# Reviewing a nanobody against a DUF6883 domain

A glutamate sits on a helix directly beside a lysine, putting opposite charges side by side in the middle of this site. The target is the DUF6883 domain-containing protein from Solirubrobacterales, possibly a single domain of it, and the binder is a 121-residue nanobody. Structures and outcomes alike were computed, so every verdict on binding reflects the predicted quality of an interface, untested by experiment.

Target sequence: MSWPPIVGDRLPRAAEAFGITEKLVTYSLNIDHPDGGPKAKGFEQILGITLADVDHLAKTLCREVLDAVITNVRDNAPFGFVCGVRLPVTGLRERSDRVIVIQTAWHLEHADDRPRLVTAYISG

Starting nanobody: QVQLVESGGGLVQAGGSLRLSCAASGFIFSKIDMRWYRQAPGKEREWVAAILAKSGSAYYADSVKGRFTISRDNAKNTVYLQMNSLKPEDTAVYYCNVDTARNPDRTVYYWGQGTQVTVSA

Modelled complex:
Amino acid sequence: MSWPPIVGDRLPRAAEAFGITEKLVTYSLNIDHPDGGPKAKGFEQILGITLADVDHLAKTLCREVLDAVITNVRDNAPFGFVCGVRLPVTGLRERSDRVIVIQTAWHLEHADDRPRLVTAYISG
Amino acid sequence: QVQLVESGGGLVQAGGSLRLSCAASGFIFSKIDMRWYRQAPGKEREWVAAILAKSGSAYYADSVKGRFTISRDNAKNTVYLQMNSLKPEDTAVYYCNVDTARNPDRTVYYWGQGTQVTVSA
Repeated sequence: MSWPPIVGDRLPRAAEAFGITEKLVTYSLNIDHPDGGPKAKGFEQILGITLADVDHLAKTLCREVLDAVITNVRDNAPFGFVCGVRLPVTGLRERSDRVIVIQTAWHLEHADDRPRLVTAYISG
Repeated sequence: QVQLVESGGGLVQAGGSLRLSCAASGFIFSKIDMRWYRQAPGKEREWVAAILAKSGSAYYADSVKGRFTISRDNAKNTVYLQMNSLKPEDTAVYYCNVDTARNPDRTVYYWGQGTQVTVSA
């Protein structure tokens, strides 16, 4: 695996990614979070996904990240890099006919580390 | 530098209780969210609970909801995990974890050394 991560490569150790449920519950699907609330509103309005659907979204992210490629890399010195990955997500219920490519960010602190979810959101 | 020291682990019978502590230093504790993770032998670390600094709101993994309570004491720079109704499945090394980055799109996280919890049938 190369270090630093490179745009166009797959996310290193994507099958072992972690922190997904934690970040979705506490931040990206948390309507009451001061910085995450707007992201949570976007998931609900555009895809019909709320905190009640966290297990569904977490499984979707775990599956989709396996084949995704890095679209941007931000230096997070001295704590490694944050890699951007774009993932398709199908909506729920009244939005089930909709697929949106969402933005996700994954932290790699050291070479050979498991990627940790930092954020997930619908860009507008 | 950032230090996280867990304590309070031990051997307990199923149905029993333990209270874990994590003493933190090297950052402004009152402004930083705190987390507990655990790792059973041969398994990956899994998230257990989190407590937000700003709102004080607590969040839990489904497997521990209703049995565990996370809390913090900003005067003592300490986060706690009260574990009730313990099951053998709760046997793990418990780690506290902090991400000291202010911006959610940046992350700087640290782990403690962990404290062993063993729940006997």

Residues are numbered sequentially along each chain, with no antibody numbering scheme. The glutamate is the target's E22, next to K23. At the start it formed a salt bridge with the binder's R35 and a hydrogen bond with Y37, and it lay against W47. The binder's CDR3 reached across the target's strands at N76, F79, H107, R116 and V118. Each candidate was built on the current lead and compared with it.

## 1. L52M and Y59K

The candidate carrying L52M and Y59K, both in CDR2, underperformed the starting design in silico. L52 had only grazed the target's T26, N30 and H33, whereas Y59 had rested on V25 and T26 and hydrogen-bonded to N30. A flexible, charged lysine may be a poor substitute for a ring on that helix surface. However, the candidate could not be placed reliably, and the changes were not tested separately.

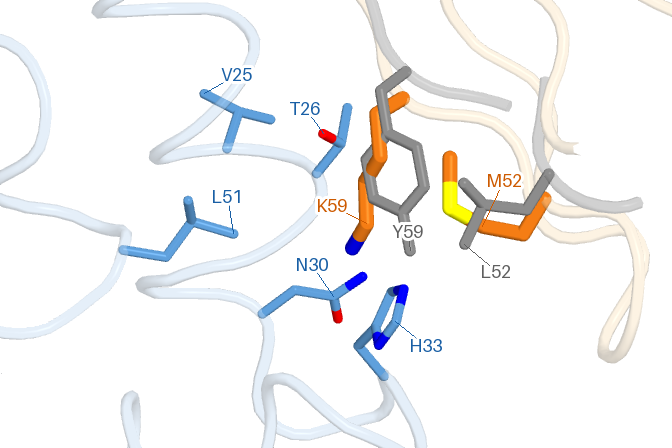
Y59K and L52M near the target's V25, T26, N30 and H33, with old side chains gray, new ones orange and target residues blue. Each close-up shows one of several predicted models, with close polar atoms joined by dashes; the text follows the consensus of the predictions, so the two can differ.

## 2. D105N

With D105N in CDR3, the modelled interaction got weaker. The aspartate had made only faint contact with the target's R74 and V82, and no dependable pose emerged for the asparagine. The amide keeps roughly the same shape but drops the negative charge, so attraction to R74 may have mattered even without a salt bridge.

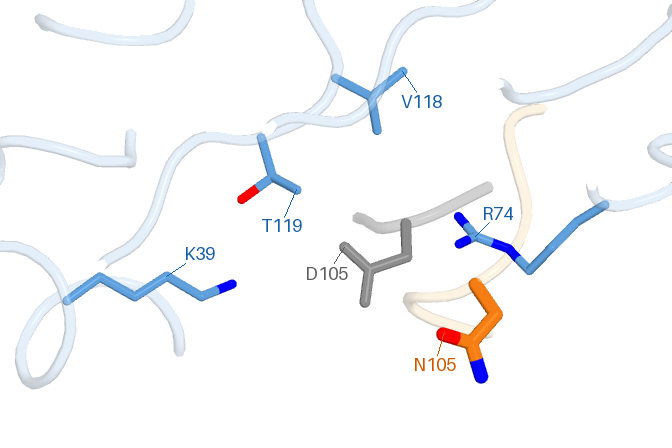
D105N with the target's K39, R74, V118 and T119.

## 3. Y59E and T107H

Pairing Y59E in CDR2 with T107H in CDR3 gave a candidate that ranked far lower. It gave up the ring that lay on the target's V25 and T26. It also replaced a small threonine, which had a backbone hydrogen bond to the target's N76 and nestled against its H107 and V118. Histidine could be too bulky there, but the pose was uncertain and either change might have been responsible.

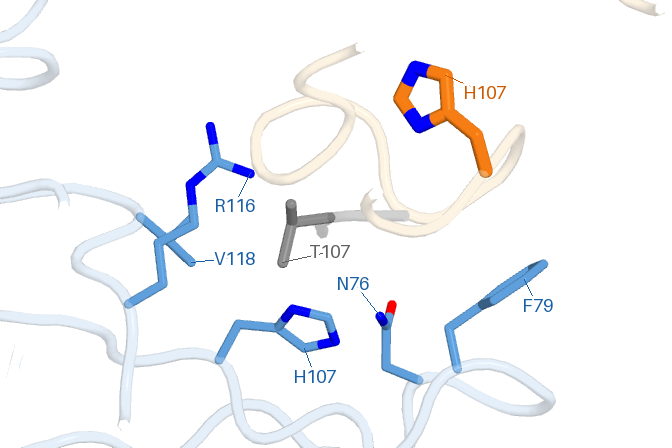
T107H, with the variant laid onto the earlier design's pose, among the target's N76, F79, H107, R116 and V118.

## 4. T107S and Y109E

The CDR3 changes T107S and Y109E left the ranking about level, and the starting design remained the current lead. Serine preserved the backbone hydrogen bond to the target's N76 and the contact with its H107, but no longer reached V118. Glutamate lay against the target's R116, as the tyrosine had, and added a salt bridge to it. Gains and losses may have cancelled, or both may have been small.

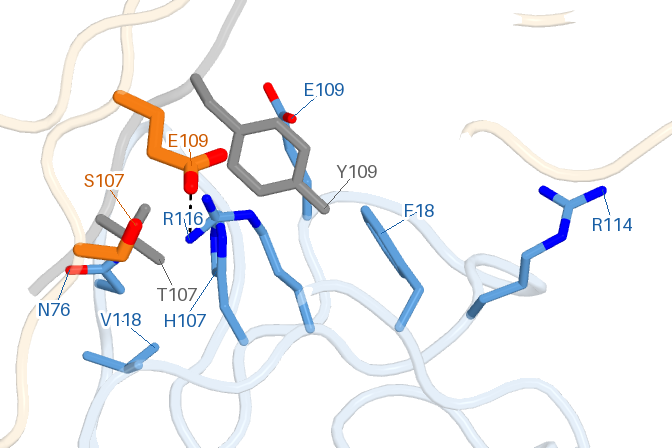
T107S and Y109E with target residues including N76, H107, R116 and V118.

## 5. Y59R and P104E

Y59R in CDR2, together with P104E in CDR3, underperformed by a wide margin in silico. The tyrosine had covered the target's V25 and T26, and the proline had leaned on its Y27. Both gave way to flexible charged side chains, and the resulting complex was too uncertain to interpret. Lysine, glutamate and arginine at position 59 had now all accompanied declines, suggesting that this surface prefers the ring, although a second change was present each time.

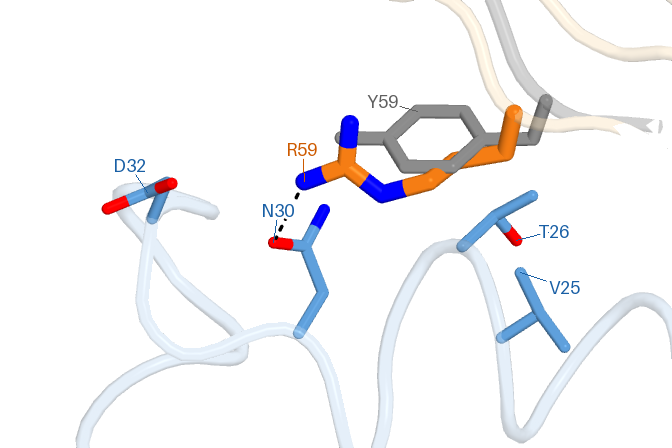
Y59R beside the target's V25, T26, N30 and D32.

## 6. D105E

D105E in CDR3 made little difference to the modelled interaction and was not carried forward. Where aspartate had brushed the target's R74 and V82, glutamate made a backbone hydrogen bond to R74. Unlike asparagine, it preserved the negative charge, which may explain why it was tolerated in this design.

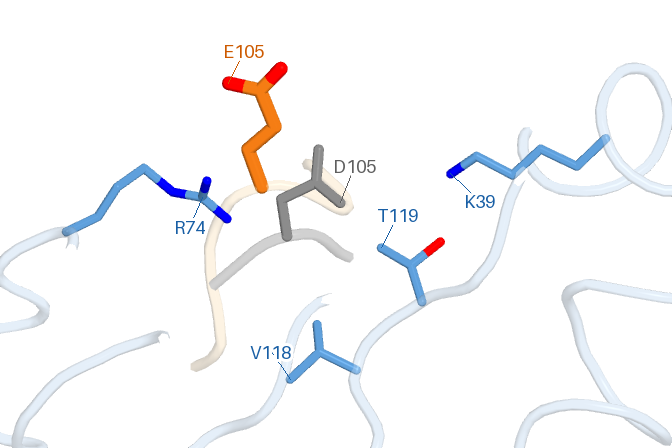
D105E with the target's K39, R74, V118 and T119.

## 7. K54I and D105Y

The modelled interaction became much weaker with K54I in CDR2 and D105Y in CDR3. K54 had touched the target's P34, and D105 had sat at the edge of R74 and V82. Both changes traded a charge for a more hydrophobic side chain, and no trustworthy placement was found. The result was consistent with a preference for an acid at 105, but K54I could have contributed.

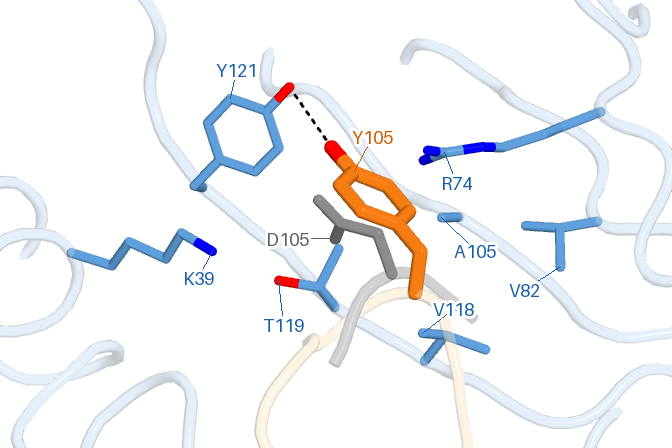
D105Y among target residues including R74, V82, V118 and Y121.

## 8. D33P

D33P in CDR1 outperformed the starting design by a wide margin in silico and became the current lead. The aspartate had made no consistent contact, whereas the proline settled against the target's T26. Elsewhere, the binder's R45 gained a backbone hydrogen bond to the target's R114, and its R102 formed a salt bridge with D35. The binder's D62 was also no longer close to the like charge of the target's D55.

Proline is compact and nonpolar, and it restricts the backbone. It may have steadied CDR1 while removing an unneeded acid from a binder that faces E22. The distant contact shifts suggested that the whole nanobody had seated differently.

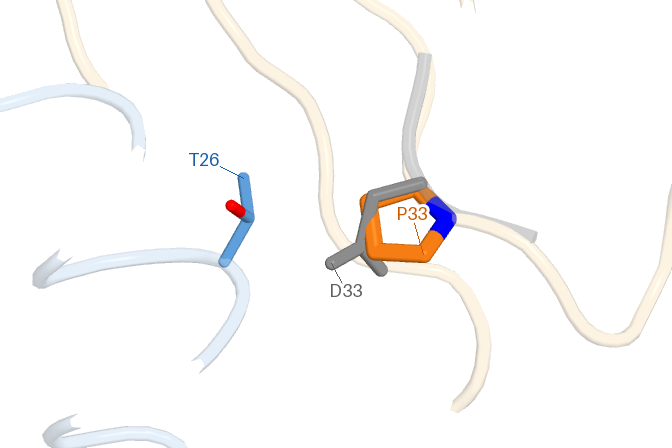
D33P beside the target's T26, with the old binder laid onto the new pose.

## 9. D99R and T107S

Adding D99R and T107S in CDR3 sent the candidate far lower in the ranking. In the current lead, D99 formed salt bridges with the target's K23 and R116, while T107 hydrogen-bonded to N76 and R116 and touched the target's H107 and V118. The candidate had no reliable pose. Placing arginine between positive target residues was the likelier problem, since serine at 107 had appeared in a level result earlier, but this remained an inference.

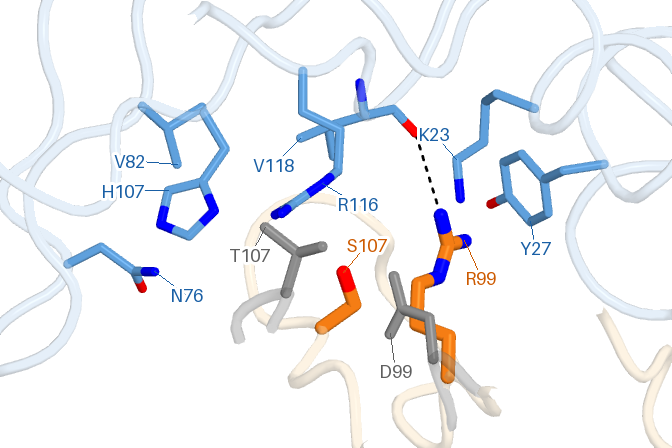
T107S and D99R with target residues including K23, N76, H107 and R116.

## 10. A101G and T107S

With A101G and T107S in CDR3, the modelled interaction got stronger, and the candidate became the current lead, with D33P retained. Neither alanine nor glycine at 101 touched the target consistently. Serine kept the threonine's contacts with the target's H107 and V118, hydrogen-bonded to N76, and made backbone hydrogen bonds with H107 and R116. The binder's R102 lost its salt bridge with the target's D35, and P104 left the target's T119.

Glycine's flexibility and serine's small size may have let the loop lie closer to the strands. Neither change was tested alone, so the gain belonged to the pair.

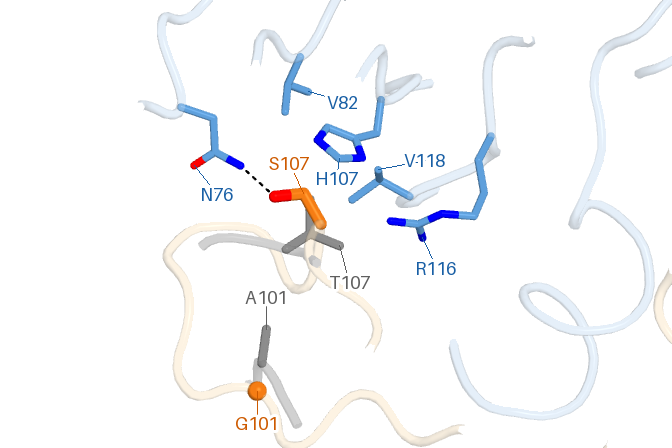
T107S and A101G with the target's N76, V82, H107, R116 and V118.

## 11. D105E and Y109E

The CDR3 combination of D105E and Y109E ranked far below the current lead. E105 came into firmer contact with the target's R74, adding a backbone hydrogen bond, and R102 regained its salt bridge with the target's D35. In this lead, however, Y109 had hydrogen-bonded to the target's E22 and lain against E22, K23 and R116. Glutamate offered only a salt bridge with R116. The binder's Y37 also left the target's F18, and S107 lost V118 and its backbone bond to R116. The new polar contacts apparently could not offset these losses.

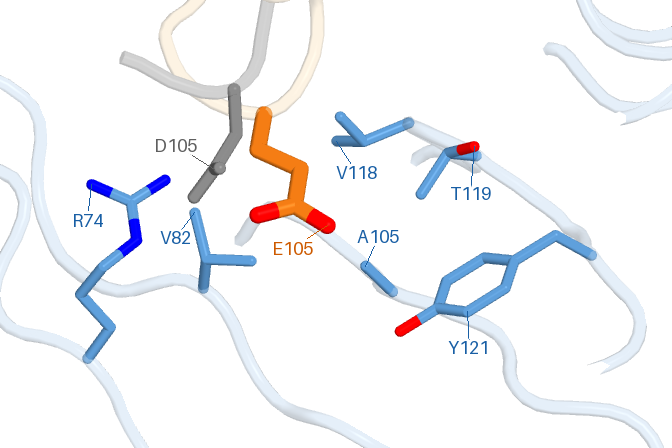
D105E among target residues including R74, V82 and V118.

## 12. Y109E

Y109E on its own weakened the modelled interaction greatly. A salt bridge with the target's R116 again replaced the tyrosine's reach across E22, K23 and R116. The binder's Y37 gained a hydrogen bond to R116, and K54 formed a salt bridge with the target's D32. Against that, the binder's R35 lost its hydrogen bond to T26 and came near the like charge of R116, Y37 left F18, and S107 lost its backbone bond to R116.

This change had been tolerated alongside T107S in the starting design, where the tyrosine touched only R116. It probably cost more once the ring linked the target's helix and strand.

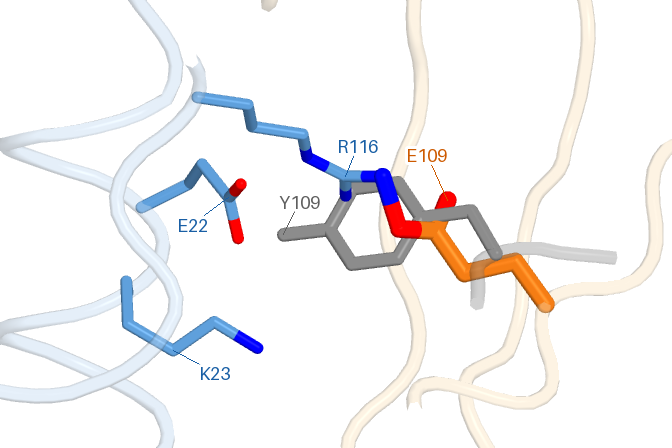
Y109E facing the target's E22, K23 and R116.

## 13. D105E

Applied alone to the current lead, D105E underperformed in silico. The aspartate had skimmed the target's R74, V82 and V118, while glutamate lay against R74 and formed a salt bridge with it. The binder's K65 also paired with the target's D55, and P104 met Y27 and T119. Yet Y109 lost its close fit against the target's E22 and K23. The longer acid may have drawn CDR3 away from contacts that the starting design lacked, which would explain its earlier neutral result.

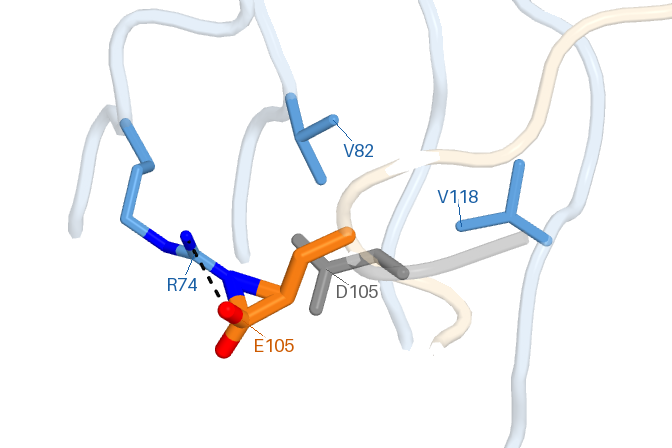
D105E with the target's R74, V82 and V118.

## 14. V108T

The V108T candidate, changed in CDR3, ranked lower. Valine had rested on the target's F79, and threonine made no lasting contact. The two are similar in shape, but a hydroxyl is probably a poorer partner than a methyl for that aromatic ring. The neighbours loosened too: S107 lost the target's V118 and its backbone bond to R116, and Y109 no longer lay against E22. The binder's R102 gained a contact with the target's D35.

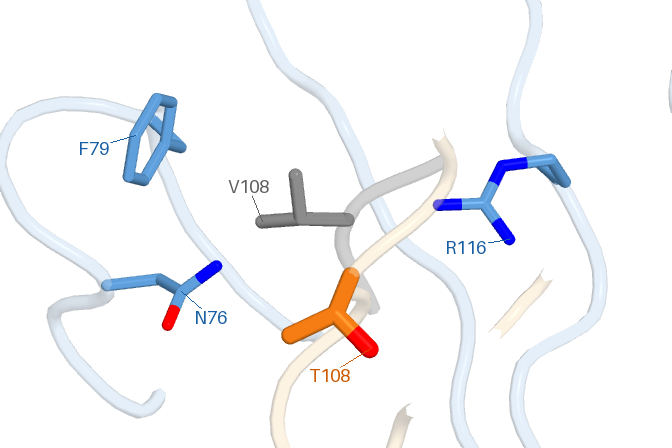
V108T near the target's N76, F79 and R116.

## 15. D105S

D105S in CDR3 left the modelled interaction much weaker. Like aspartate, serine only brushed the target's R74, V82 and V118, with a further faint touch on N76, so local contacts did not explain the drop. Farther away, Y37 left the target's F18, and S107 lost V118 and its backbone bond to R116. The aspartate may have helped position the loop through its charge and short reach.

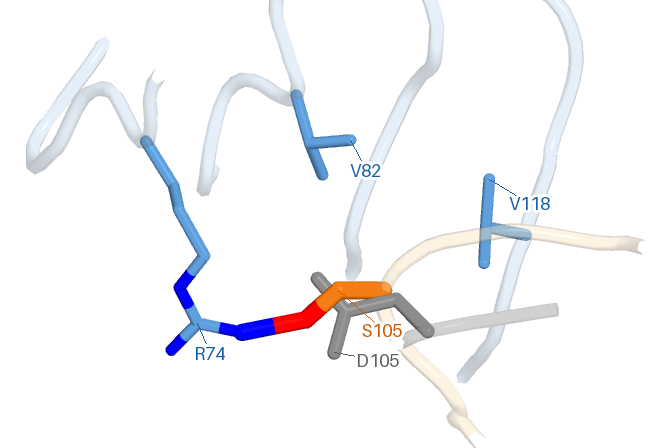
D105S with the target's R74, V82 and V118.

## The final design

The best design overall was candidate 10, carrying D33P, A101G and T107S. It ranked far higher than the start, although its predicted interface was only moderately confident.

Final nanobody: QVQLVESGGGLVQAGGSLRLSCAASGFIFSKIPMRWYRQAPGKEREWVAAILAKSGSAYYADSVKGRFTISRDNAKNTVYLQMNSLKPEDTAVYYCNVDTGRNPDRSVYYWGQGTQVTVSA

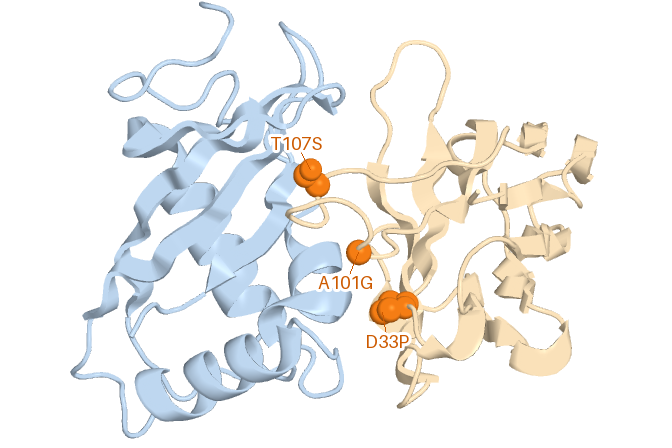
The whole final complex, with the target pale blue, the binder pale orange and side chains that differ from the start as orange spheres.

## What this target wants

On the target's helix, the predictions favored a binder that surrounded E22 with R35, Y37, W47 and Y109, and met K23 with an acid at 99. They favored proline over aspartate at 33, against T26. Tyrosine at 59 looked worth keeping against V25, though it was never changed alone. At the edges, the binder's E44 paired with the target's R13 and R114, and its R106 with D35, but these positions went untested.

Along the strands, the predictions favored a small hydroxyl side chain at 107, best as serine with glycine at 101. They also favored nonpolar valine at 108 against the target's F79, and a short acid at 105 near R74, despite its sparse contacts.

The predictions argued against neutralizing 105 or making 108 polar and, less directly, against a positive charge at 99 or bulk at 107. They also disfavored trading the tyrosine's broad contact across E22, K23 and R116 for a new salt bridge from either 105 or 109.